# Fitting a nanobody to the side of a helical bundle

How does a binder grip a helical surface where greasy side chains lie among charged ones? Covering hydrocarbon is favorable, but taking water away from a charge is costly unless a polar partner replaces it. That is the problem at this site on a four helix bundle protein from Bdellovibrionales.

Target sequence: MIEKFDAFVLAKEFYDKSKYLKLPPFLKDQLLRASSSIALNLAEGSGKRTLEDQRRFYSIAFGSLRECQAILMLENINDPNLIKMADRLGAMLFKLSRSKTEKTDRKQ

Starting nanobody (VHH): QVQLQESGGGLVQAGGSLRLSCAASGNISSIKVTGWYRQAPGKEREFVASILSAGFIFYADSVKGRFTISRDNAKNTVYLQMNSLKPEDTAVYYCAVNVKRLTIYPEEMDYWGQGTQVTVSS

Folding the sequences together gives this model.
């Protein structure tokens, strides 16, 4: 719960910073579509009732993050804060997308 | 195969308010996102606000704090309450939905309404 909220806040911040990055127009469009997709899929996944449904949206968000990282690498973007934000967001999304456990929350 | 119908546009003085409605029919269970977009004369269609199937809401920076999107699931209708209207809000307002993926970009939306004119006079 808190991890999902932290990931969303970070995704939104990453999207907001991406708006001001100087890139060729085609790649800027691709970056904004991919970075917004991270936040949208985190938000949608957090509203699903089952872990399986949540995980599907978190996996889409993770793939969108990898696309963002690829664009940054292609354009040799060296902003260390932006790169660290993407790395941290990737770690959060990896955990969220791989959370298969459980179901069995015993309620104890 | 979703049909959308906007209503609620009109002429209003600056500082005023309008409420737009977008009624959806057809295969509405497939809708993943509903959004409002606007197009001023000579400009491209731009994002205004969206609401996701799960209920999360996004706004364009230019309308944040002034516009509110909401949804009535019983009526299959999404609303845009527009307060503190400015002349630069003058545009044709469209609702749109996507059934394939989540997006805010107009080029990726699957189905569009016909639009409703909003004119804000100074």
């Amino acid at each position: 719960m808190i991890e999902k909220f932290d990931a969303f806040v970070l995704a939104k911040e990453f999207y907001d910073k991406s708006k001001y990055l100087k890139l060729p127009p085609f790649l800027k469009d691709q970056l904004l579509r991919a970075s917004s997709s991270i936040a949208l899929n985190l938000a949608e996944g957090s509203g699903k009732r089952t872990l399986e449904d949540q995980r599907r949206f978190y996996s889409i968000a993770f793939g969108s993050l990898r696309e963002c990282q690829a664009i940054l690498m292609l354009e040799n973007i060296n902003d260390p804060n932006l790169i660290k934000m993407a790395d941290r967001l990737g770690a959060m999304l990896f955990k969220l997308s791989r959370s298969k456990t459980e179901k069995t929350d015993r309620k104890q | 195969q979703v049909q959308l119908q906007e209503s609620g546009g009109g002429l209003v003085q600056a500082g005023g308010s309008l409420r737009l409605s977008c009624a959806a029919s057809g295969n509405i269970s497939s809708i993943k996102v509903t959004g409002w977009y606007r197009q001023a004369p000579g400009k491209e269609r731009e994002f205004v606000a969206s609401i996701l199937s799960a209920g999360f809401i996004f706004y364009a920076d230019s309308v944040k704090g002034r516009f509110t999107i909401s949804r009535d699931n019983a009526k299959n209708t999404v609303y845009l309450q527009m307060n503190s209207l400015k002349p630069e809000d003058t545009a044709v307002y469209y609702c749109a939905v996507n059934v394939k993926r989540l997006t805010i970009y107009p080029e990726e939306m699957d189905y569009w309404g016909q639009g409703t004119q909003v004119t804000v006079s100074s």

All structures and binding outcomes here are computed, with nothing measured at the bench. Numbering is sequential along each chain and follows no antibody scheme.

In the starting model, binder Leu52, Phe58, Leu102 and Ile104 surround target Leu40, while binder Glu107 and Glu108 form salt bridges with target Arg33. Each trial mutates the current lead, the best design so far, beginning with this one.

## Trial 1: p.Ala54Gly + p.Thr103Ser

Does p.Ala54Gly + p.Thr103Ser reduce predicted binding?

Prediction: Yes, sharply. In the current lead, CDR2 residue Ala54 rests against target Glu44 and Gly47 and hydrogen bonds to Glu44 through its backbone, while Thr103 in CDR3 grazes target Leu40. The variant cannot be placed reliably. Glycine may cost packing and loosen the loop, but the two mutations cannot be judged separately.

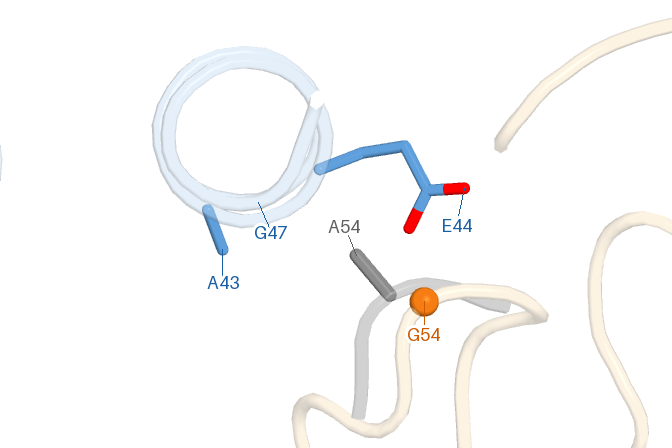
Binder p.Ala54Gly, with the old side chain gray and the new orange, appears beside target Ala43, Glu44 and Gly47 in blue. Here and below, any dashes link polar atoms that lie close in one sampled model; the text follows the consensus of the predictions, so the two can differ.

## Trial 2: p.Leu102Gln

What does p.Leu102Gln do to modelled affinity?

Prediction: It lowers it greatly. Binder Leu102, in CDR3, nestles among target Leu40, Asn41, Glu44 and Phe57. With glutamine, no dependable binding mode emerges. The two side chains are similar in size, which suggests that this spot needs hydrocarbon and accommodates an amide poorly.

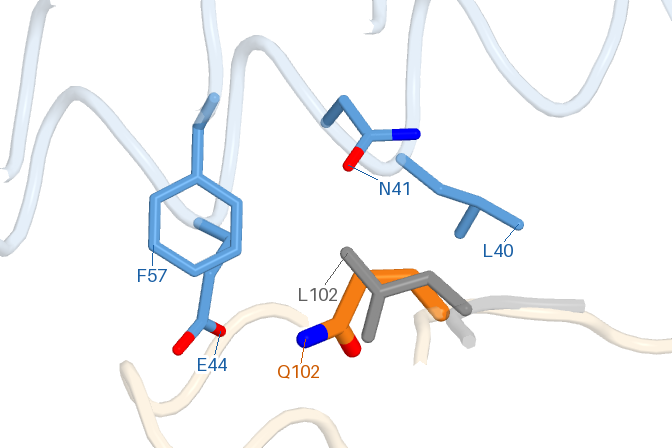
Binder p.Leu102Gln is shown with target Leu40, Asn41, Glu44 and Phe57.

## Trial 3: p.Ala54Gly + p.Leu102Pro

In your view, should p.Ala54Gly + p.Leu102Pro make the binder stick better?

Prediction: No, computed binding is far worse, and the docking becomes uncertain. Both original binder residues touch target Glu44. Glycine removes a methyl group, while proline restricts the backbone and lacks leucine's reach, so either could disturb the fit.

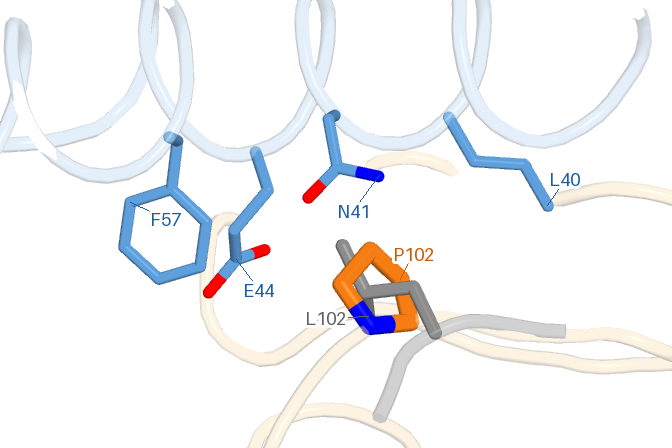
Target Leu40, Asn41, Glu44 and Phe57 frame binder p.Leu102Pro.

## Trial 4: p.Thr103Arg

Would p.Thr103Arg be expected to hurt binding?

Prediction: Yes, badly. Binder Thr103 only brushes target Leu40, yet the arginine variant has no trustworthy placement. Losing so light a contact hardly explains this. A long, positive side chain may crowd the interface or repel nearby target Arg33.

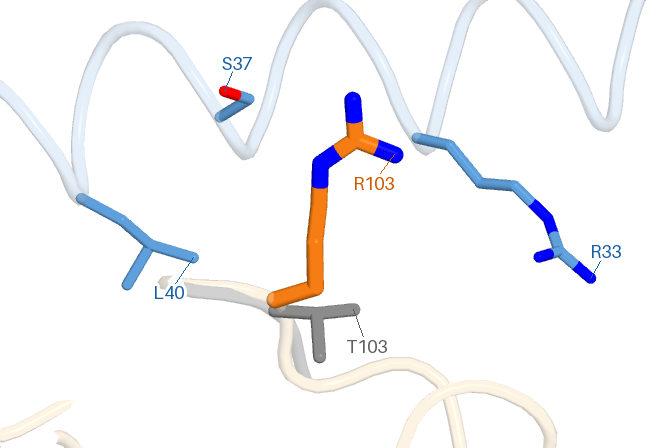
Binder p.Thr103Arg appears with target Arg33, Ser37 and Leu40.

## Trial 5: p.Leu52Ala + p.Leu102Asn

Does the p.Leu52Ala + p.Leu102Asn variant enhance predicted binding?

Prediction: No, it reduces it severely. These binder leucines, from CDR2 and CDR3, both lie against target Leu40 and Glu44. Shortening one and making the other polar probably strips away much of that hydrophobic cover, although the new contacts are too uncertain to read. The starting design remains the current lead.

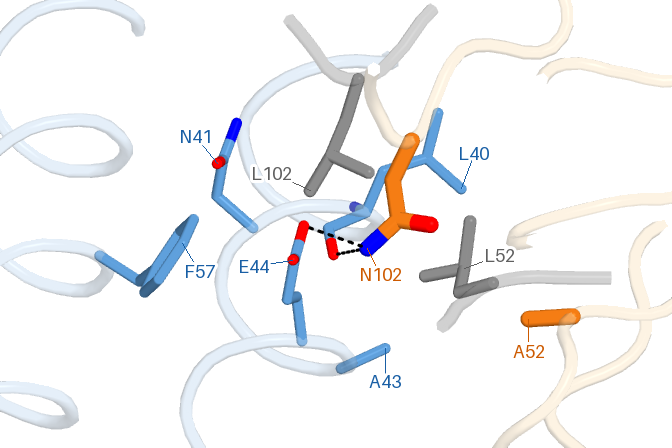
Binder p.Leu52Ala + p.Leu102Asn is drawn with target Leu40, Asn41, Ala43, Glu44 and Phe57.

## Trial 6: p.Tyr105Trp

Does p.Tyr105Trp reduce modelled binding?

Prediction: No, it increases it, and the variant becomes the current lead. In CDR3, Tyr105 hydrogen bonds to target Tyr15 and the backbone of target Leu32. Tryptophan trades those bonds for one to target Ser36 and keeps the packing against target Leu32 and Arg33. Its broader ring plausibly covers the helix well enough to outweigh the lost bonds.

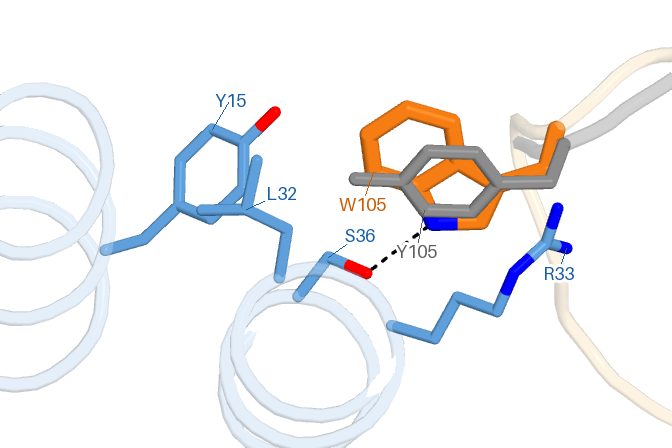
Binder p.Tyr105Trp is shown beside target Tyr15, Leu32, Arg33 and Ser36.

## Trial 7: p.Ser53Glu + p.Phe58Trp

What does p.Ser53Glu + p.Phe58Trp do to computed affinity?

Prediction: It raises it, and both CDR2 mutations carry forward. Binder Phe58 touches target Phe8 and Leu40, whereas tryptophan leaves Phe8 and spreads across target Lys12, Tyr15, Ser36, Ala39 and Leu40. Binder Ser53 skims target Glu44 and Lys48, whereas glutamate forms a salt bridge with the lysine but approaches the like charge of Glu44. The wider aromatic footprint is an appealing explanation, though this trial does not isolate it.

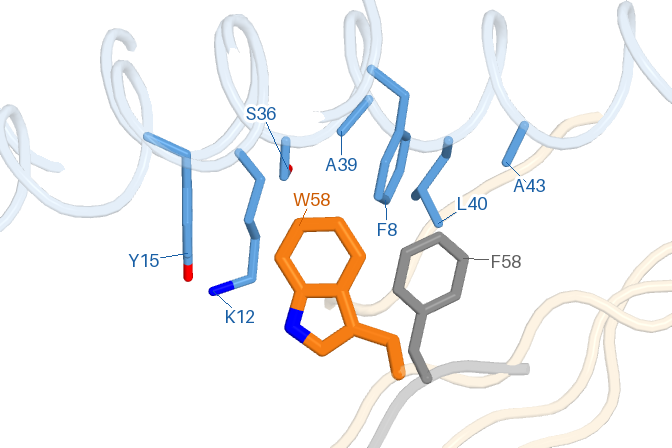
Binder p.Phe58Trp appears with target residues including Phe8, Lys12, Tyr15, Ser36, Ala39 and Leu40.

## Trial 8: p.Glu53Tyr + p.Glu108Ile

Would you expect p.Glu53Tyr + p.Glu108Ile to make the binder stick better?

Prediction: No, modelled binding is much worse. The current lead pairs its Glu53 with target Lys48 and its CDR3 residue Glu108 with target Arg33. Neither replacement can form a salt bridge, which may be why the variant finds no convincing position on the target.

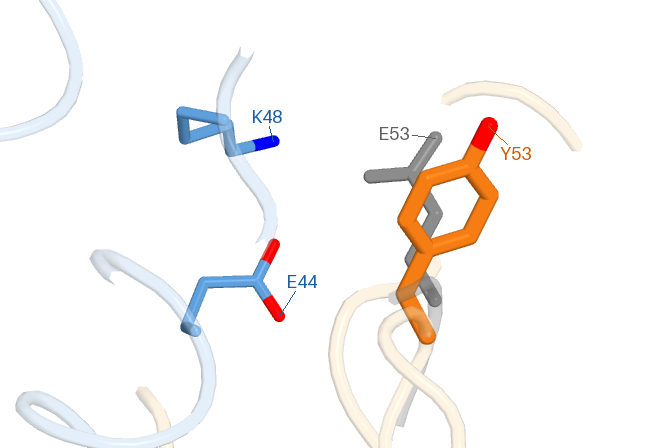
Binder p.Glu53Tyr is drawn near target Glu44 and Lys48.

## Trial 9: p.Leu52Asn + p.Ala54Arg

Would p.Leu52Asn + p.Ala54Arg hurt predicted binding?

Prediction: Yes, severely, and the complex no longer has a reliable geometry. Asparagine puts a polar group where binder Leu52 covers target Leu40 and Glu44. Arginine adds bulk where binder Ala54 sits close against target Gly47. Lost packing, crowding or both could be responsible.

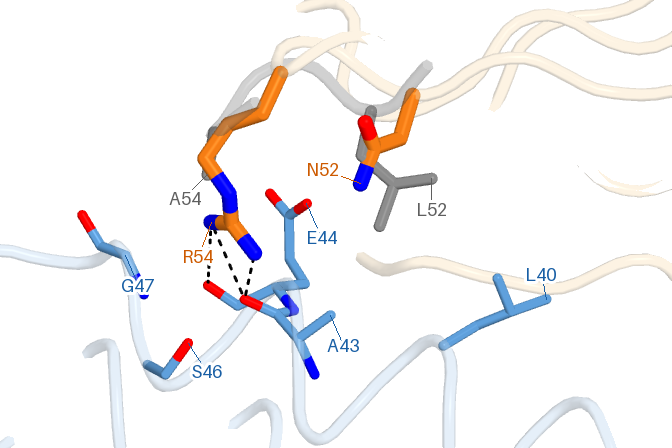
Binder p.Leu52Asn + p.Ala54Arg is shown with target Leu40, Ala43, Glu44, Ser46 and Gly47.

## Trial 10: p.Val33Ile + p.Val99Leu

Does the p.Val33Ile + p.Val99Leu variant enhance computed binding?

Prediction: Yes, and both mutations join the current lead. Binder positions 33 in CDR1 and 99 in CDR3 make no consistent target contact before or after, so contacts do not explain the gain. Slightly larger hydrophobic side chains might support the binding loops from within.

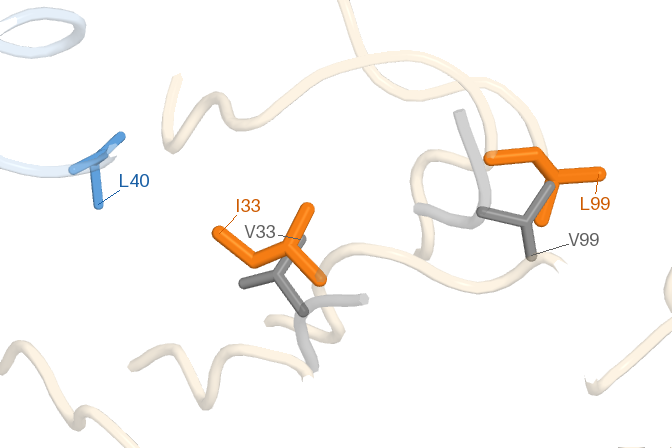
Binder p.Val33Ile + p.Val99Leu appears with target Leu40.

## Trial 11: p.Lys32Leu + p.Glu53Ser

Does p.Lys32Leu + p.Glu53Ser reduce predicted binding?

Prediction: No, it increases it, and this variant takes over as the current lead. In CDR1, binder Lys32 has no lasting target contact, while leucine lightly touches target Glu44 and Phe57. Restoring binder Ser53 gives up the salt bridge to target Lys48 but removes a negative charge beside Glu44. Relieved repulsion or added hydrophobic contact could each contribute, and that salt bridge is evidently dispensable here.

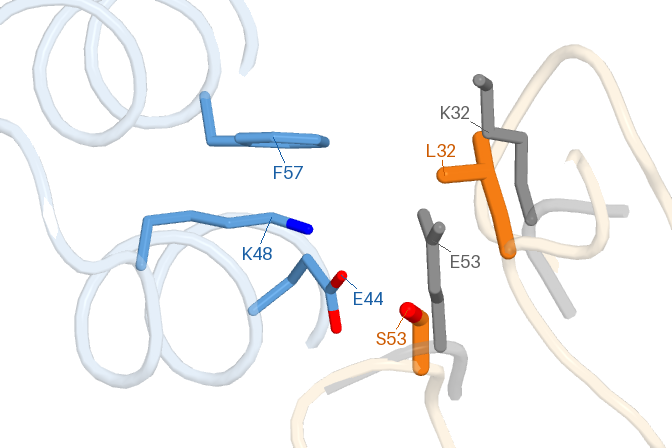
Binder p.Lys32Leu + p.Glu53Ser is drawn with target Glu44, Lys48 and Phe57.

## Trial 12: p.Ile33Tyr + p.Ser53Asn

What does p.Ile33Tyr + p.Ser53Asn do to modelled affinity?

Prediction: It lowers it greatly. Binder Asn53 turns serine's faint contacts into a backbone hydrogen bond to target Glu44 and a hydrogen bond to target Lys48. Binder Ile33, which grazes target Leu40 in the current lead, loses that touch as tyrosine. These changes do not account for such a drop, though the bulky ring may disturb the loops. Extra hydrogen bonds are no guarantee of a better design.

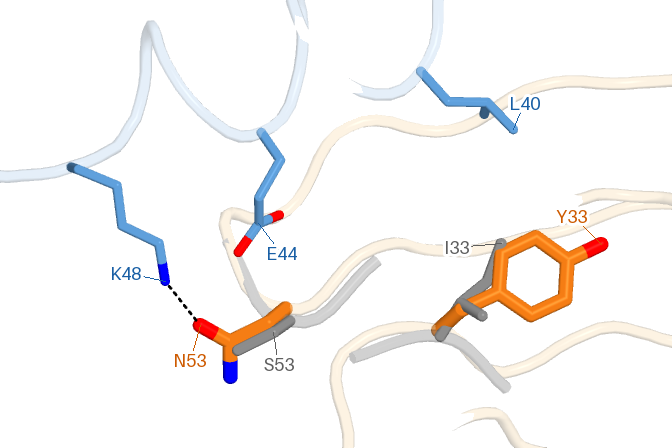
Binder p.Ile33Tyr + p.Ser53Asn is shown with target Leu40, Glu44 and Lys48.

## Trial 13: p.Ala54Thr + p.Leu102Gly

Do you expect p.Ala54Thr + p.Leu102Gly to tighten the binder's grip?

Prediction: No, computed binding is far worse. Binder Thr54 still meets target Glu44 and Gly47 but loses the backbone hydrogen bond. Binder Gly102 gains a backbone hydrogen bond to target Asn41 while giving up all of leucine's packing. Elsewhere, binder Leu32 settles against target Glu44, binder Ser53 hydrogen bonds to it, and binder Leu52 reaches target Ala43. These gains apparently cannot repay the losses.

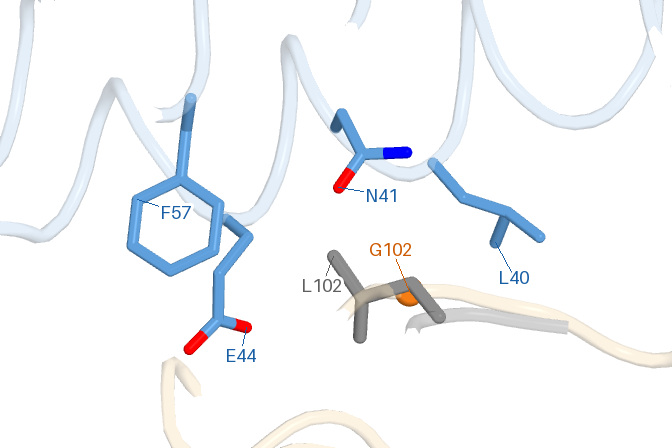
Binder p.Leu102Gly appears among target Leu40, Asn41, Glu44 and Phe57.

## Trial 14: p.Leu32Tyr + p.Glu108Gln

Would p.Leu32Tyr + p.Glu108Gln hurt modelled binding?

Prediction: Yes, it should weaken it. Binder Tyr32 loses leucine's light contacts with target Glu44 and Phe57. Binder Glu108 both leans on target Arg33 and forms a salt bridge with it, while neutral glutamine scarcely reaches it. The missing charge is a plausible cause, but either mutation may contribute.

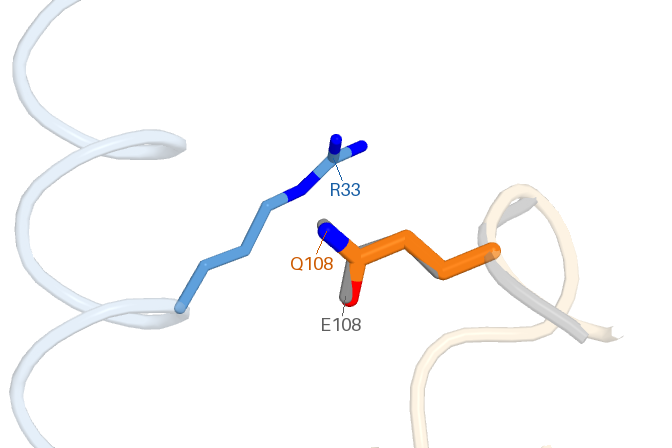
Binder p.Glu108Gln is drawn beside target Arg33.

## Trial 15: p.Lys100Arg

Does the p.Lys100Arg variant enhance predicted binding?

Prediction: No, it is essentially unaltered, and the current lead keeps lysine. Neither side chain at this CDR3 position steadily engages the target, and both are positive, so the interface probably notices little difference.

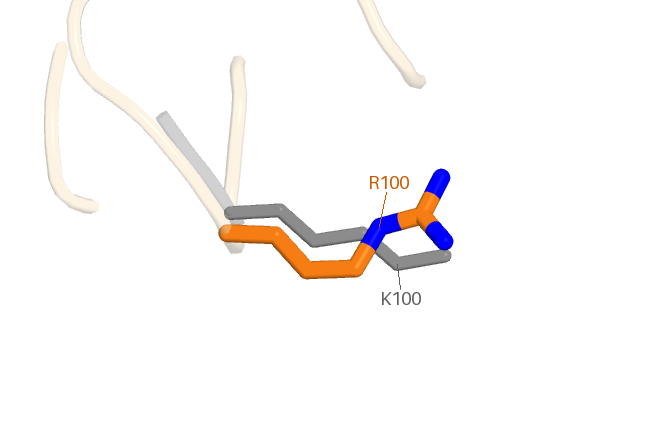
Binder p.Lys100Arg is shown with no target residue near enough to draw.

## Trial 16: p.Leu52Val + p.Trp105Asp

Does p.Leu52Val + p.Trp105Asp reduce computed binding?

Prediction: Yes, drastically, leaving no credible docking arrangement. Valine has less reach than binder Leu52 toward target Leu40 and Glu44. Aspartate removes the ring that binder Trp105 lays over target Leu32 and Arg33, along with its hydrogen bond donor for target Ser36. Any attraction between aspartate and Arg33 seems insufficient to compensate.

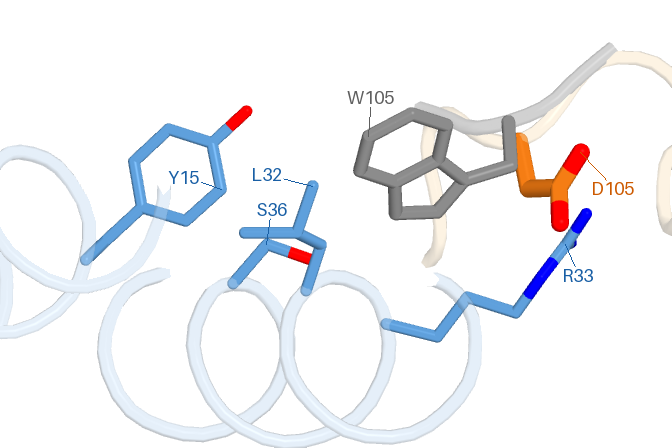
Binder p.Trp105Asp, laid onto the earlier design's pose, appears with target Tyr15, Leu32, Arg33 and Ser36.

## Trial 17: p.Glu108Ile

What does p.Glu108Ile do to predicted affinity?

Prediction: It lowers it. Isoleucine preserves binder Glu108's packing against target Arg33 but loses the salt bridge. Because this mutation stands alone, it gives the clearest suggestion that the negative charge itself matters here.

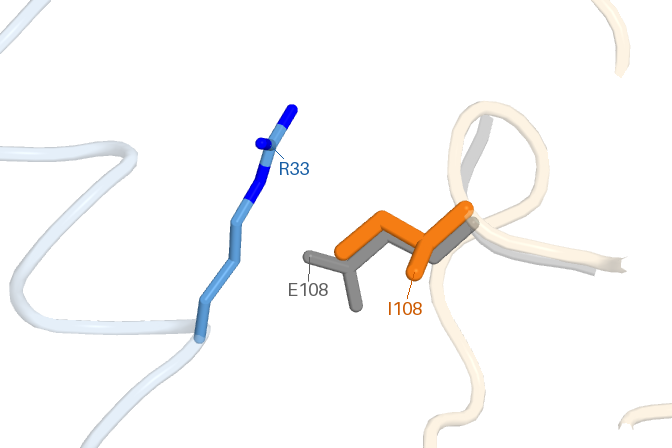
Binder p.Glu108Ile is shown next to target Arg33.

## The final design

The best design overall comes from trial 11. It carries p.Lys32Leu + p.Val33Ile + p.Phe58Trp + p.Val99Leu + p.Tyr105Trp, with position 53 back at serine. Its interface is modelled with confidence, and its predicted binding is far better than the starting design's.

Final sequence: QVQLQESGGGLVQAGGSLRLSCAASGNISSILITGWYRQAPGKEREFVASILSAGFIWYADSVKGRFTISRDNAKNTVYLQMNSLKPEDTAVYYCAVNLKRLTIWPEEMDYWGQGTQVTVSS

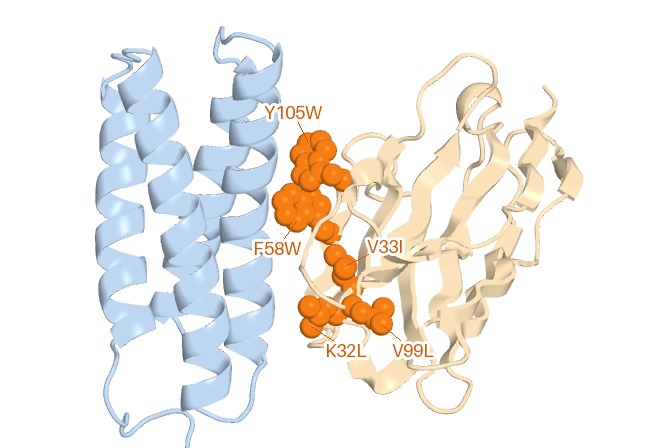
The whole final complex shows the target in pale blue, the binder in pale orange and the side chains that differ from the start as orange spheres.

## What this target wants from a binder

The predictions favor a hydrophobic center, with binder Leu52, Leu102 and Ile104 around target Leu40 and binder Phe56 against target Phe8 and Ala43. They favor broad aromatic rings at binder positions 58 and 105, a small alanine at 54, and acidic residues at 107 and 108 facing target Arg33. Single mutations support binder Leu102, Trp105 and Glu108. Positions 56, 104 and 107 are untested, and the other preferences rest on paired mutations.

Around that center, the favored binder has aliphatic side chains at 32, 33 and 99 and small polar ones at 53 and 103. The predictions argue against shrinking the leucines at 52 and 102 or making them polar, placing arginine at 103, and removing the charge at 108. More tentatively, they discourage replacing Ala54, putting tyrosine at 32 or 33, and exchanging the ring at 105 for aspartate.